# A nanobody against an N-acetyltransferase domain-containing protein

Our target, possibly a single domain of this Intrasporangiaceae protein, was: MPSESQPLVTPIGPDDREWVANILVQEWTSTAVARRGELVEAAGLPGYVARLGGRPVGLVLVDVRDREYEVVAISTTAQRRGIGRALMERCFAEARATACRRVWLVTTNNNIAAIAFYQHVGMDLQALHRHAVRMSRSLKPTIPLRGATGVAIDHELEFELLLPS

Our starting nanobody was: QVKLQESGGGLVQPGGSLRLSCASSVPITSINSMGWYRQAPGKQRELVAGITSGGITNYADSVKGRFTISRDDAKNTVFLQMNSLTTEDTAVYYCNAKLKWQGEDTEYWGQGTQVTVSS

This is the structural model for those sequences.
Amino acid sequence: MPSESQPLVTPIGPDDREWVANILVQEWTSTAVARRGELVEAAGLPGYVARLGGRPVGLVLVDVRDREYEVVAISTTAQRRGIGRALMERCFAEARATACRRVWLVTTNNNIAAIAFYQHVGMDLQALHRHAVRMSRSLKPTIPLRGATGVAIDHELEFELLLPS
Amino acid sequence: QVKLQESGGGLVQPGGSLRLSCASSVPITSINSMGWYRQAPGKQRELVAGITSGGITNYADSVKGRFTISRDDAKNTVFLQMNSLTTEDTAVYYCNAKLKWQGEDTEYWGQGTQVTVSS
Repeated sequence: MPSESQPLVTPIGPDDREWVANILVQEWTSTAVARRGELVEAAGLPGYVARLGGRPVGLVLVDVRDREYEVVAISTTAQRRGIGRALMERCFAEARATACRRVWLVTTNNNIAAIAFYQHVGMDLQALHRHAVRMSRSLKPTIPLRGATGVAIDHELEFELLLPS
Repeated sequence: QVKLQESGGGLVQPGGSLRLSCASSVPITSINSMGWYRQAPGKQRELVAGITSGGITNYADSVKGRFTISRDDAKNTVFLQMNSLTTEDTAVYYCNAKLKWQGEDTEYWGQGTQVTVSS
């Protein structure tokens, strides 16, 4: 049984799908994720839900192609409770068990908290895609021009965790 | 980029009615809340009416019972029906939209539409 302070992480099931779609719309403006010049419909992707005391508090959505394990979206509603780490570690375990070459993801240059978080869970910066948000914004016009601090949202940063083959 | 375009302003006599429209360049289902603000000369911009994506409305006390905010998701448009207008309603009316992206709030404004209530 999960303790009141430890998240329970389980695969997304059919009963989770409405909640997943609602979180994507509420926190990201729509169920589509734009990155690397592509628009991916995320609400139906596989992934995990994190729960505290039966209440969903986080999600991660993944897309696996050619043994490349992409984290397409990760969102938590409970800060600093280890929810994001638990979700990412479950993804790392699945990627290893299915012989993926790496886990990878993209965030944007304004998202300092995410940049720190991904490095703390063991990922490393693989690439800076200069001005890549311009194409992503053309696909998803709700992506803002500037973050809350006034920093232009203009670049995509690709992080990865390489896995032993 | 989100763009908002107001229409429906104009000159009207006291007691008359106007209907303002705010068209969004993106689906309003992707917008957390929308609303109308107004600014009279020499005054600060003030909230008139708001509506959330879930349909919850709120109004300034000065307009309750006279103004109605509504949304049409299929047209990507939010409306303000203004009835029983008085000279105190004379102002530039601005459409506002609030979105969340990466956990951060972003706010967008239209260019404004003039409403003038006079004999």

The target site comprised a helix carrying V25 to W28, the adjoining T29, a patch around T108, N110 and N111, and a loop from K140 to A148. Both chains are numbered sequentially, without an antibody numbering scheme.

Every structure and outcome you will meet was computed rather than measured, with designs judged at their predicted interface. Each design was built on, and compared with, the best so far, which I will call the template.

## The edges of the interface

We began with Y108G, in the binder's CDR3, where the tyrosine only grazed target T142 and P144. This substitution likely disfavored complex formation, and strongly. The model could no longer place the binder reliably. Such light contacts hardly explain that, though the ring may have supported CDR3 itself.

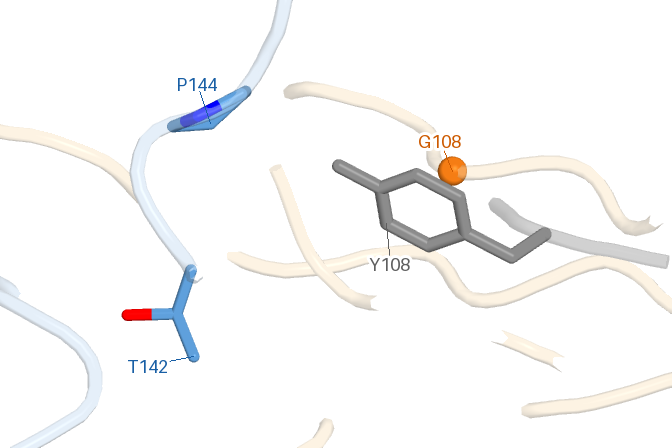
Y108G is shown with target T142 and P144, with the old side chain gray, the new orange and target residues blue. Here and below, any dashes link polar atoms that lie close in one sampled model; the discussion ignores those that don't recur across predictions.

Next, V26L in CDR1 was paired with Y108Q. The valine had rested against target T142, near the tyrosine's glancing contacts. In silico, the pair lowered affinity sharply, and no dependable pose emerged. We cannot separate the two substitutions, although both designs lacking Y108 fared badly.

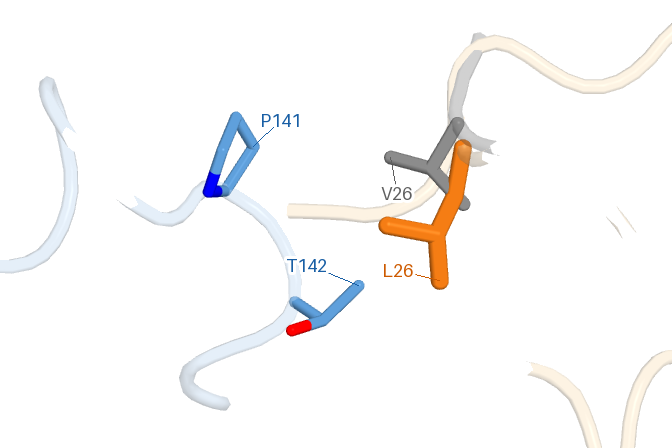
V26L is overlaid on the template's pose, with target P141 and T142.

## CDR3 and the target helix

K100R changed a CDR3 lysine that lay against target E27. This variant was predicted to bind more tightly, and became the template. Arginine kept the packing and added a salt bridge to E27, while binder V26 picked up target P141. Both side chains are positive, so arginine's reach and broad guanidinium group probably suited the carboxylate better.

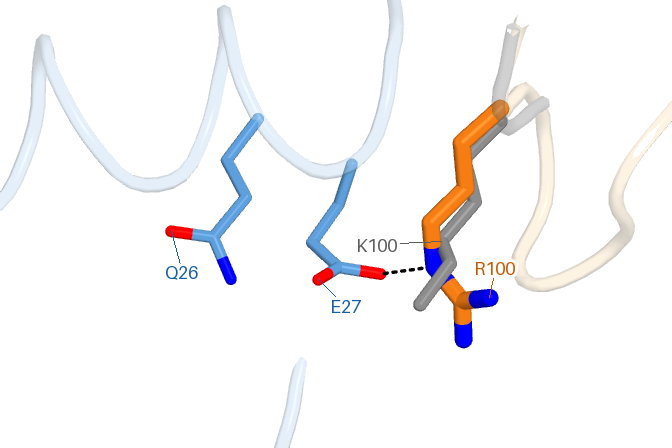
K100R is shown with target Q26 and E27.

Then came N32G with L99R. In CDR1, N32 had hydrogen-bonded to the backbone of target Q26, and in CDR3, L99 had packed against target T29 and T142. Together they brought a steep decline in predicted binding, with no trustworthy placement. The lost hydrogen bond or the charge replacing a nonpolar side chain could have been responsible.

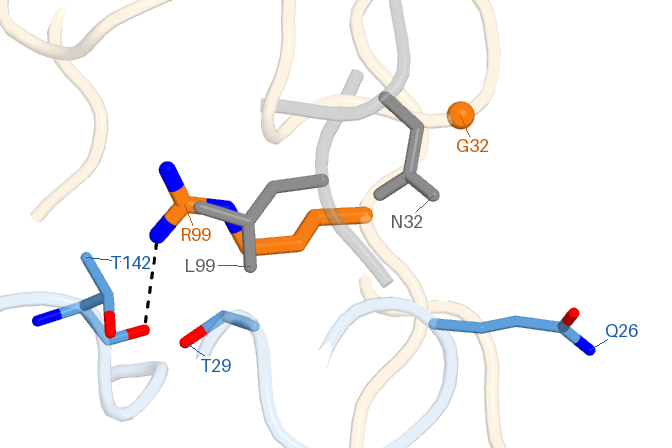
L99R and N32G are shown with target Q26, T29 and T142.

R100L replaced the arginine paired with target E27. Under this variant, the modelled interaction was heavily disfavored, and the binder's position became uncertain. Leucine cannot answer a negative charge, so the order of arginine, then lysine, then leucine suggested that charge mattered here.

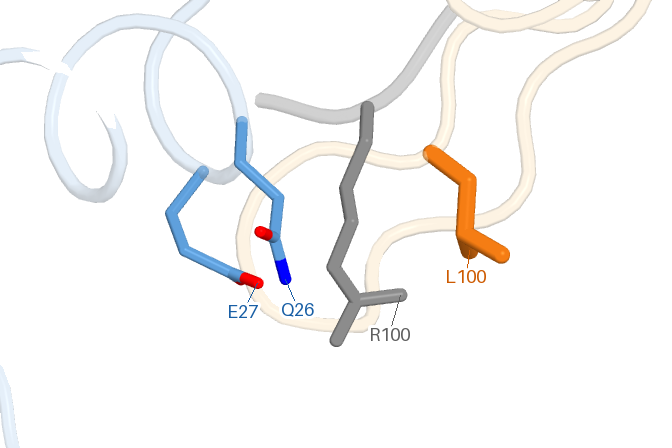
R100L is overlaid on the template's pose, with target Q26 and E27.

## The tip and flanks of CDR3

Now consider Q102F. This glutamine hydrogen-bonded to target T108 and N110, packed against W28 and N111, and met E27 backbone to backbone. The substitution greatly weakened predicted affinity, leaving no convincing pose. A phenyl ring offers none of the amide's hydrogen bonds and was probably too bulky for this polar patch.

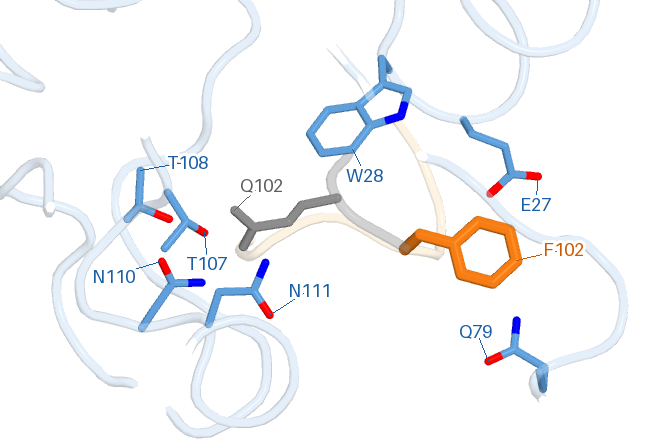
Q102F is overlaid on the template's pose, with target residues including W28, T108, N110 and N111.

S30L and W101I arrived together. CDR1's S30 touched target T29 and hydrogen-bonded to its backbone, while W101 nestled among target W28, T29, I143, P144 and I153. The pair likely worked strongly against complex formation, and the model settled on no clear arrangement. I suspect isoleucine could not fill the indole's largely hydrophobic niche, but neither substitution was tested alone.

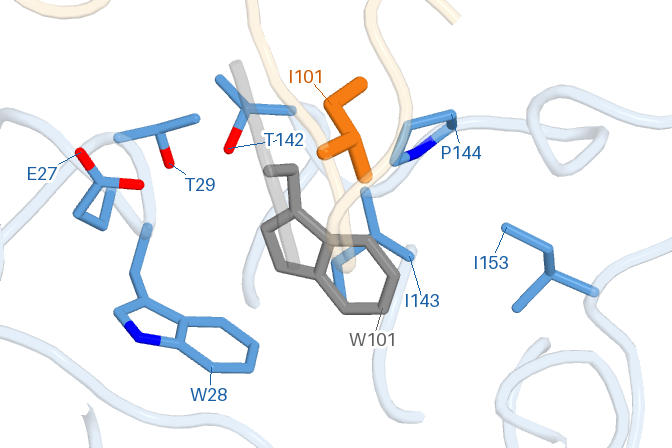
W101I is overlaid on the template's pose, with target residues including W28, I143, P144 and I153.

E104D shortened a CDR3 glutamate that lay against target A148 and hydrogen-bonded to its backbone. In silico, affinity fell a long way, and the docking became unreliable. The charge was unchanged, so aspartate may simply have lacked the reach.

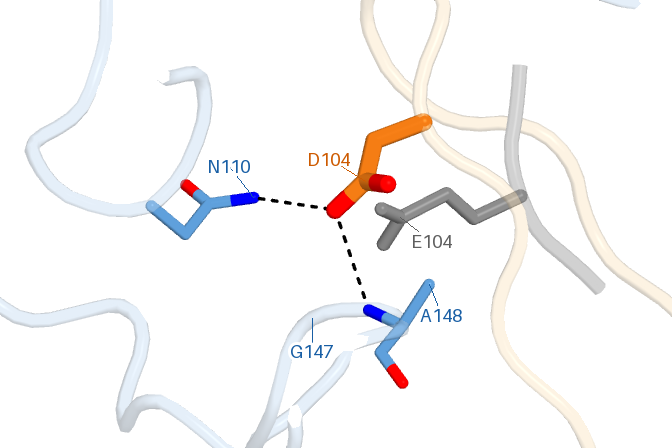
E104D is shown with target N110, G147 and A148.

L99G removed the side chain lying against target T29 and T142. This variant was expected to bind far less tightly. It retained a pose, but the glycine made no lasting target contact. Binder S30 and N32 lost their hydrogen bonds, and V26 lost target P141. Binder Q1 gained hydrogen bonds to the backbone of target I143 and L145, and S30 met target V25. Leucine may therefore have helped hold neighboring CDR1 in position.

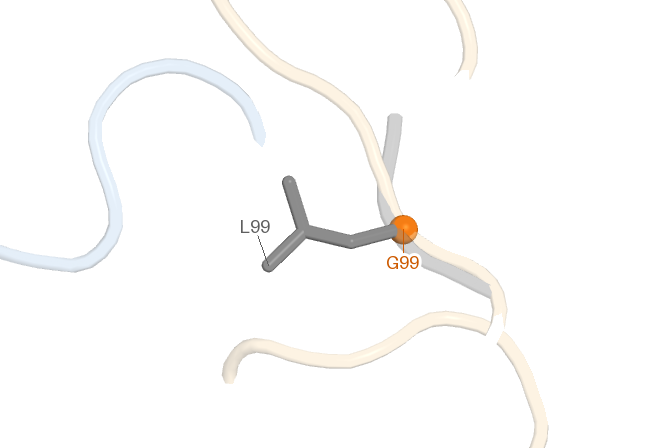
L99G is shown with the old binder overlaid on the new pose.

With G103L we turned to a CDR3 glycine that just brushed target E27. The result was a large drop in computed binding, with no credible pose. The contacts say little here, but the loop may have needed glycine's flexibility or small size.

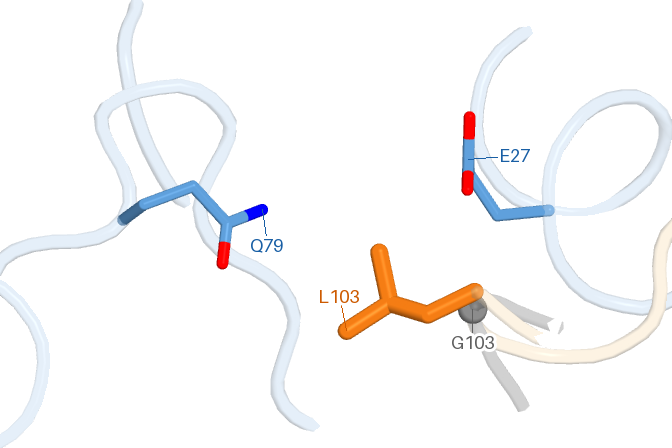
G103L is overlaid on the template's pose, with target E27 and Q79.

L99N revisited the leucine beside target T29 and T142. The predicted interaction was strongly disfavored, and the binder could not be placed with assurance. Asparagine is close to leucine in size but polar. Taken with the glycine and arginine designs, this suggested a need for nonpolar bulk.

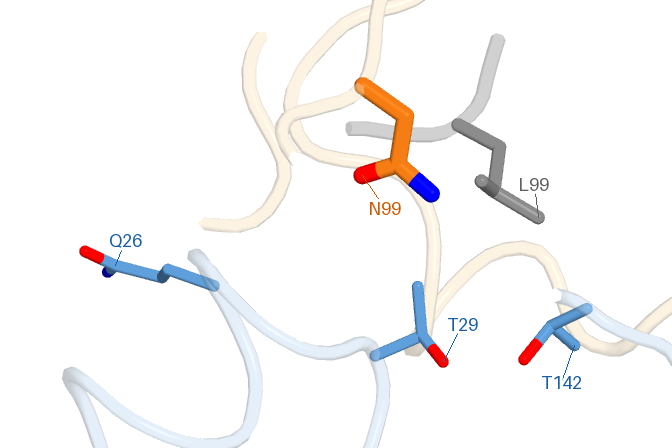
L99N is shown with target Q26, T29 and T142.

## The target loop and the rim

S30G was combined with T106I. The serine had packed and hydrogen-bonded at target T29, and CDR3's threonine had rested on target P144. The pair improved predicted affinity, and both were carried into the template.

G30 only skimmed target V25 and T29, whereas I106 spread across target P144, G147 and A148. Binder Q1 gained hydrogen bonds to the backbone of target I143 and L145. W101 traded target I153 for K140, L99 lost target T142, and Q102 lost its backbone bond to target E27. Isoleucine plausibly suited this nonpolar stretch, though we cannot credit either substitution alone.

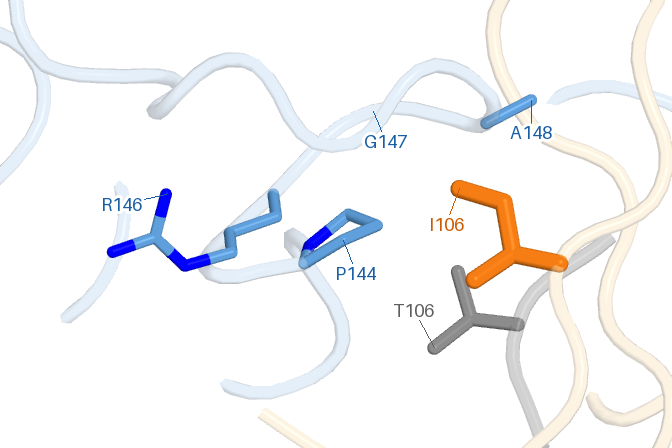
T106I is shown with target P144, R146, G147 and A148.

E104M and I106A then altered the glutamate against target A148 and the isoleucine along target P144, G147 and A148. Together they likely disfavored complex formation severely, and no reliable pose remained. Losing the carboxylate, shrinking the hydrophobic surface, or both could account for that.

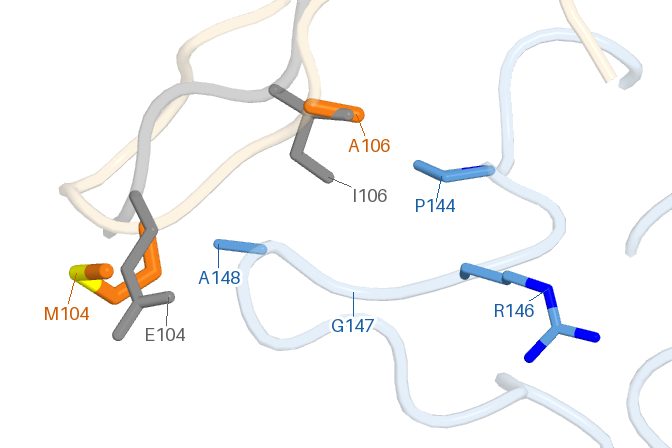
E104M and I106A are overlaid on the template's pose, with target P144, R146, G147 and A148.

S53R took us to CDR2, where the serine had no persistent target contact. In silico, it raised affinity, giving us a new template. The arginine packed against target V25. No salt bridge appeared, so its long aliphatic stem probably helped by reaching the helix.

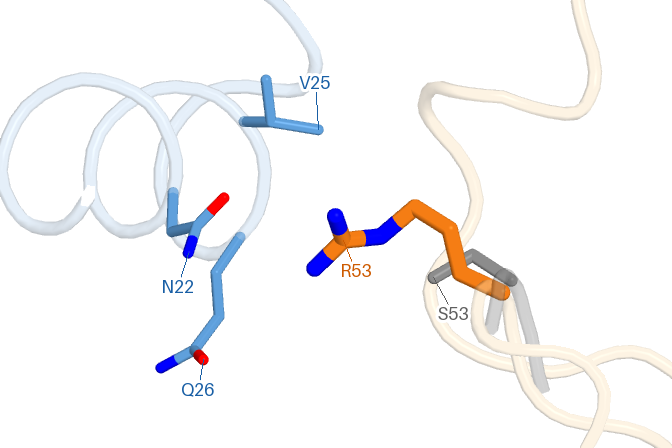
S53R is shown with target N22, V25 and Q26.

I31L was paired with D105E. CDR1's isoleucine had no consistent contact, and CDR3's aspartate only grazed target A148. This variant was predicted to bind about as tightly as the template, which we kept. Leucine stayed clear of the target and glutamate still just brushed A148, as you might expect of conservative changes at the periphery.

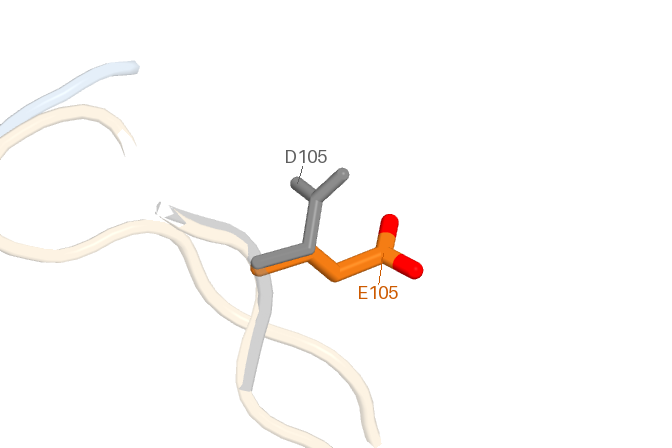
D105E is shown in close-up.

## The interface as a whole

The best design carried S30G, S53R, K100R and T106I. It was predicted to bind far better than the starting nanobody, with a confidently modelled interface.

Its sequence was: QVKLQESGGGLVQPGGSLRLSCASSVPITGINSMGWYRQAPGKQRELVAGITRGGITNYADSVKGRFTISRDDAKNTVFLQMNSLTTEDTAVYYCNAKLRWQGEDIEYWGQGTQVTVSS

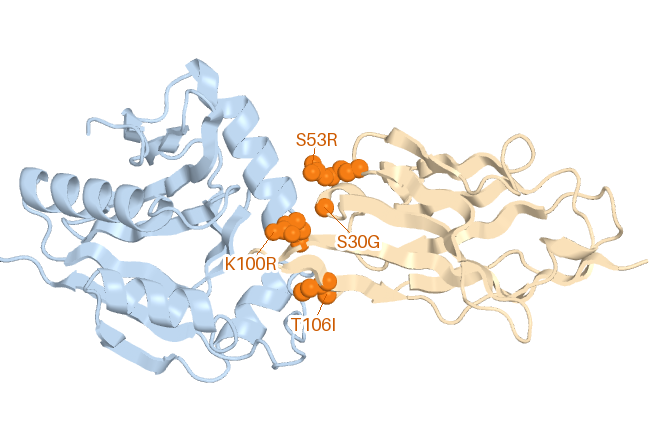
The final complex shows the target in pale blue, the binder in pale orange, and side chains differing from the start as orange spheres.

So what did this target want? The predictions favored an interface carried by CDR3: nonpolar leucine at 99 against target T29, arginine at 100 for target E27, and a glutamine amide at 102 for target T108 and N110. They favored glycine at 103 and glutamate's full length at 104, reaching target A148.

Side chains long enough to extend the packing also did well, namely arginine at 53 against target V25 and isoleucine at 106 along the loop, the latter introduced with G30. Binder W101, V26 and N32 all contacted the target and looked worth keeping, although each was only changed alongside another residue.

The predictions argued against small or polar residues at 99, losing the charge at 100, an aromatic ring at 102, bulk at 103 and shortening 104. They also argued against replacing Y108, however lightly it touched the target.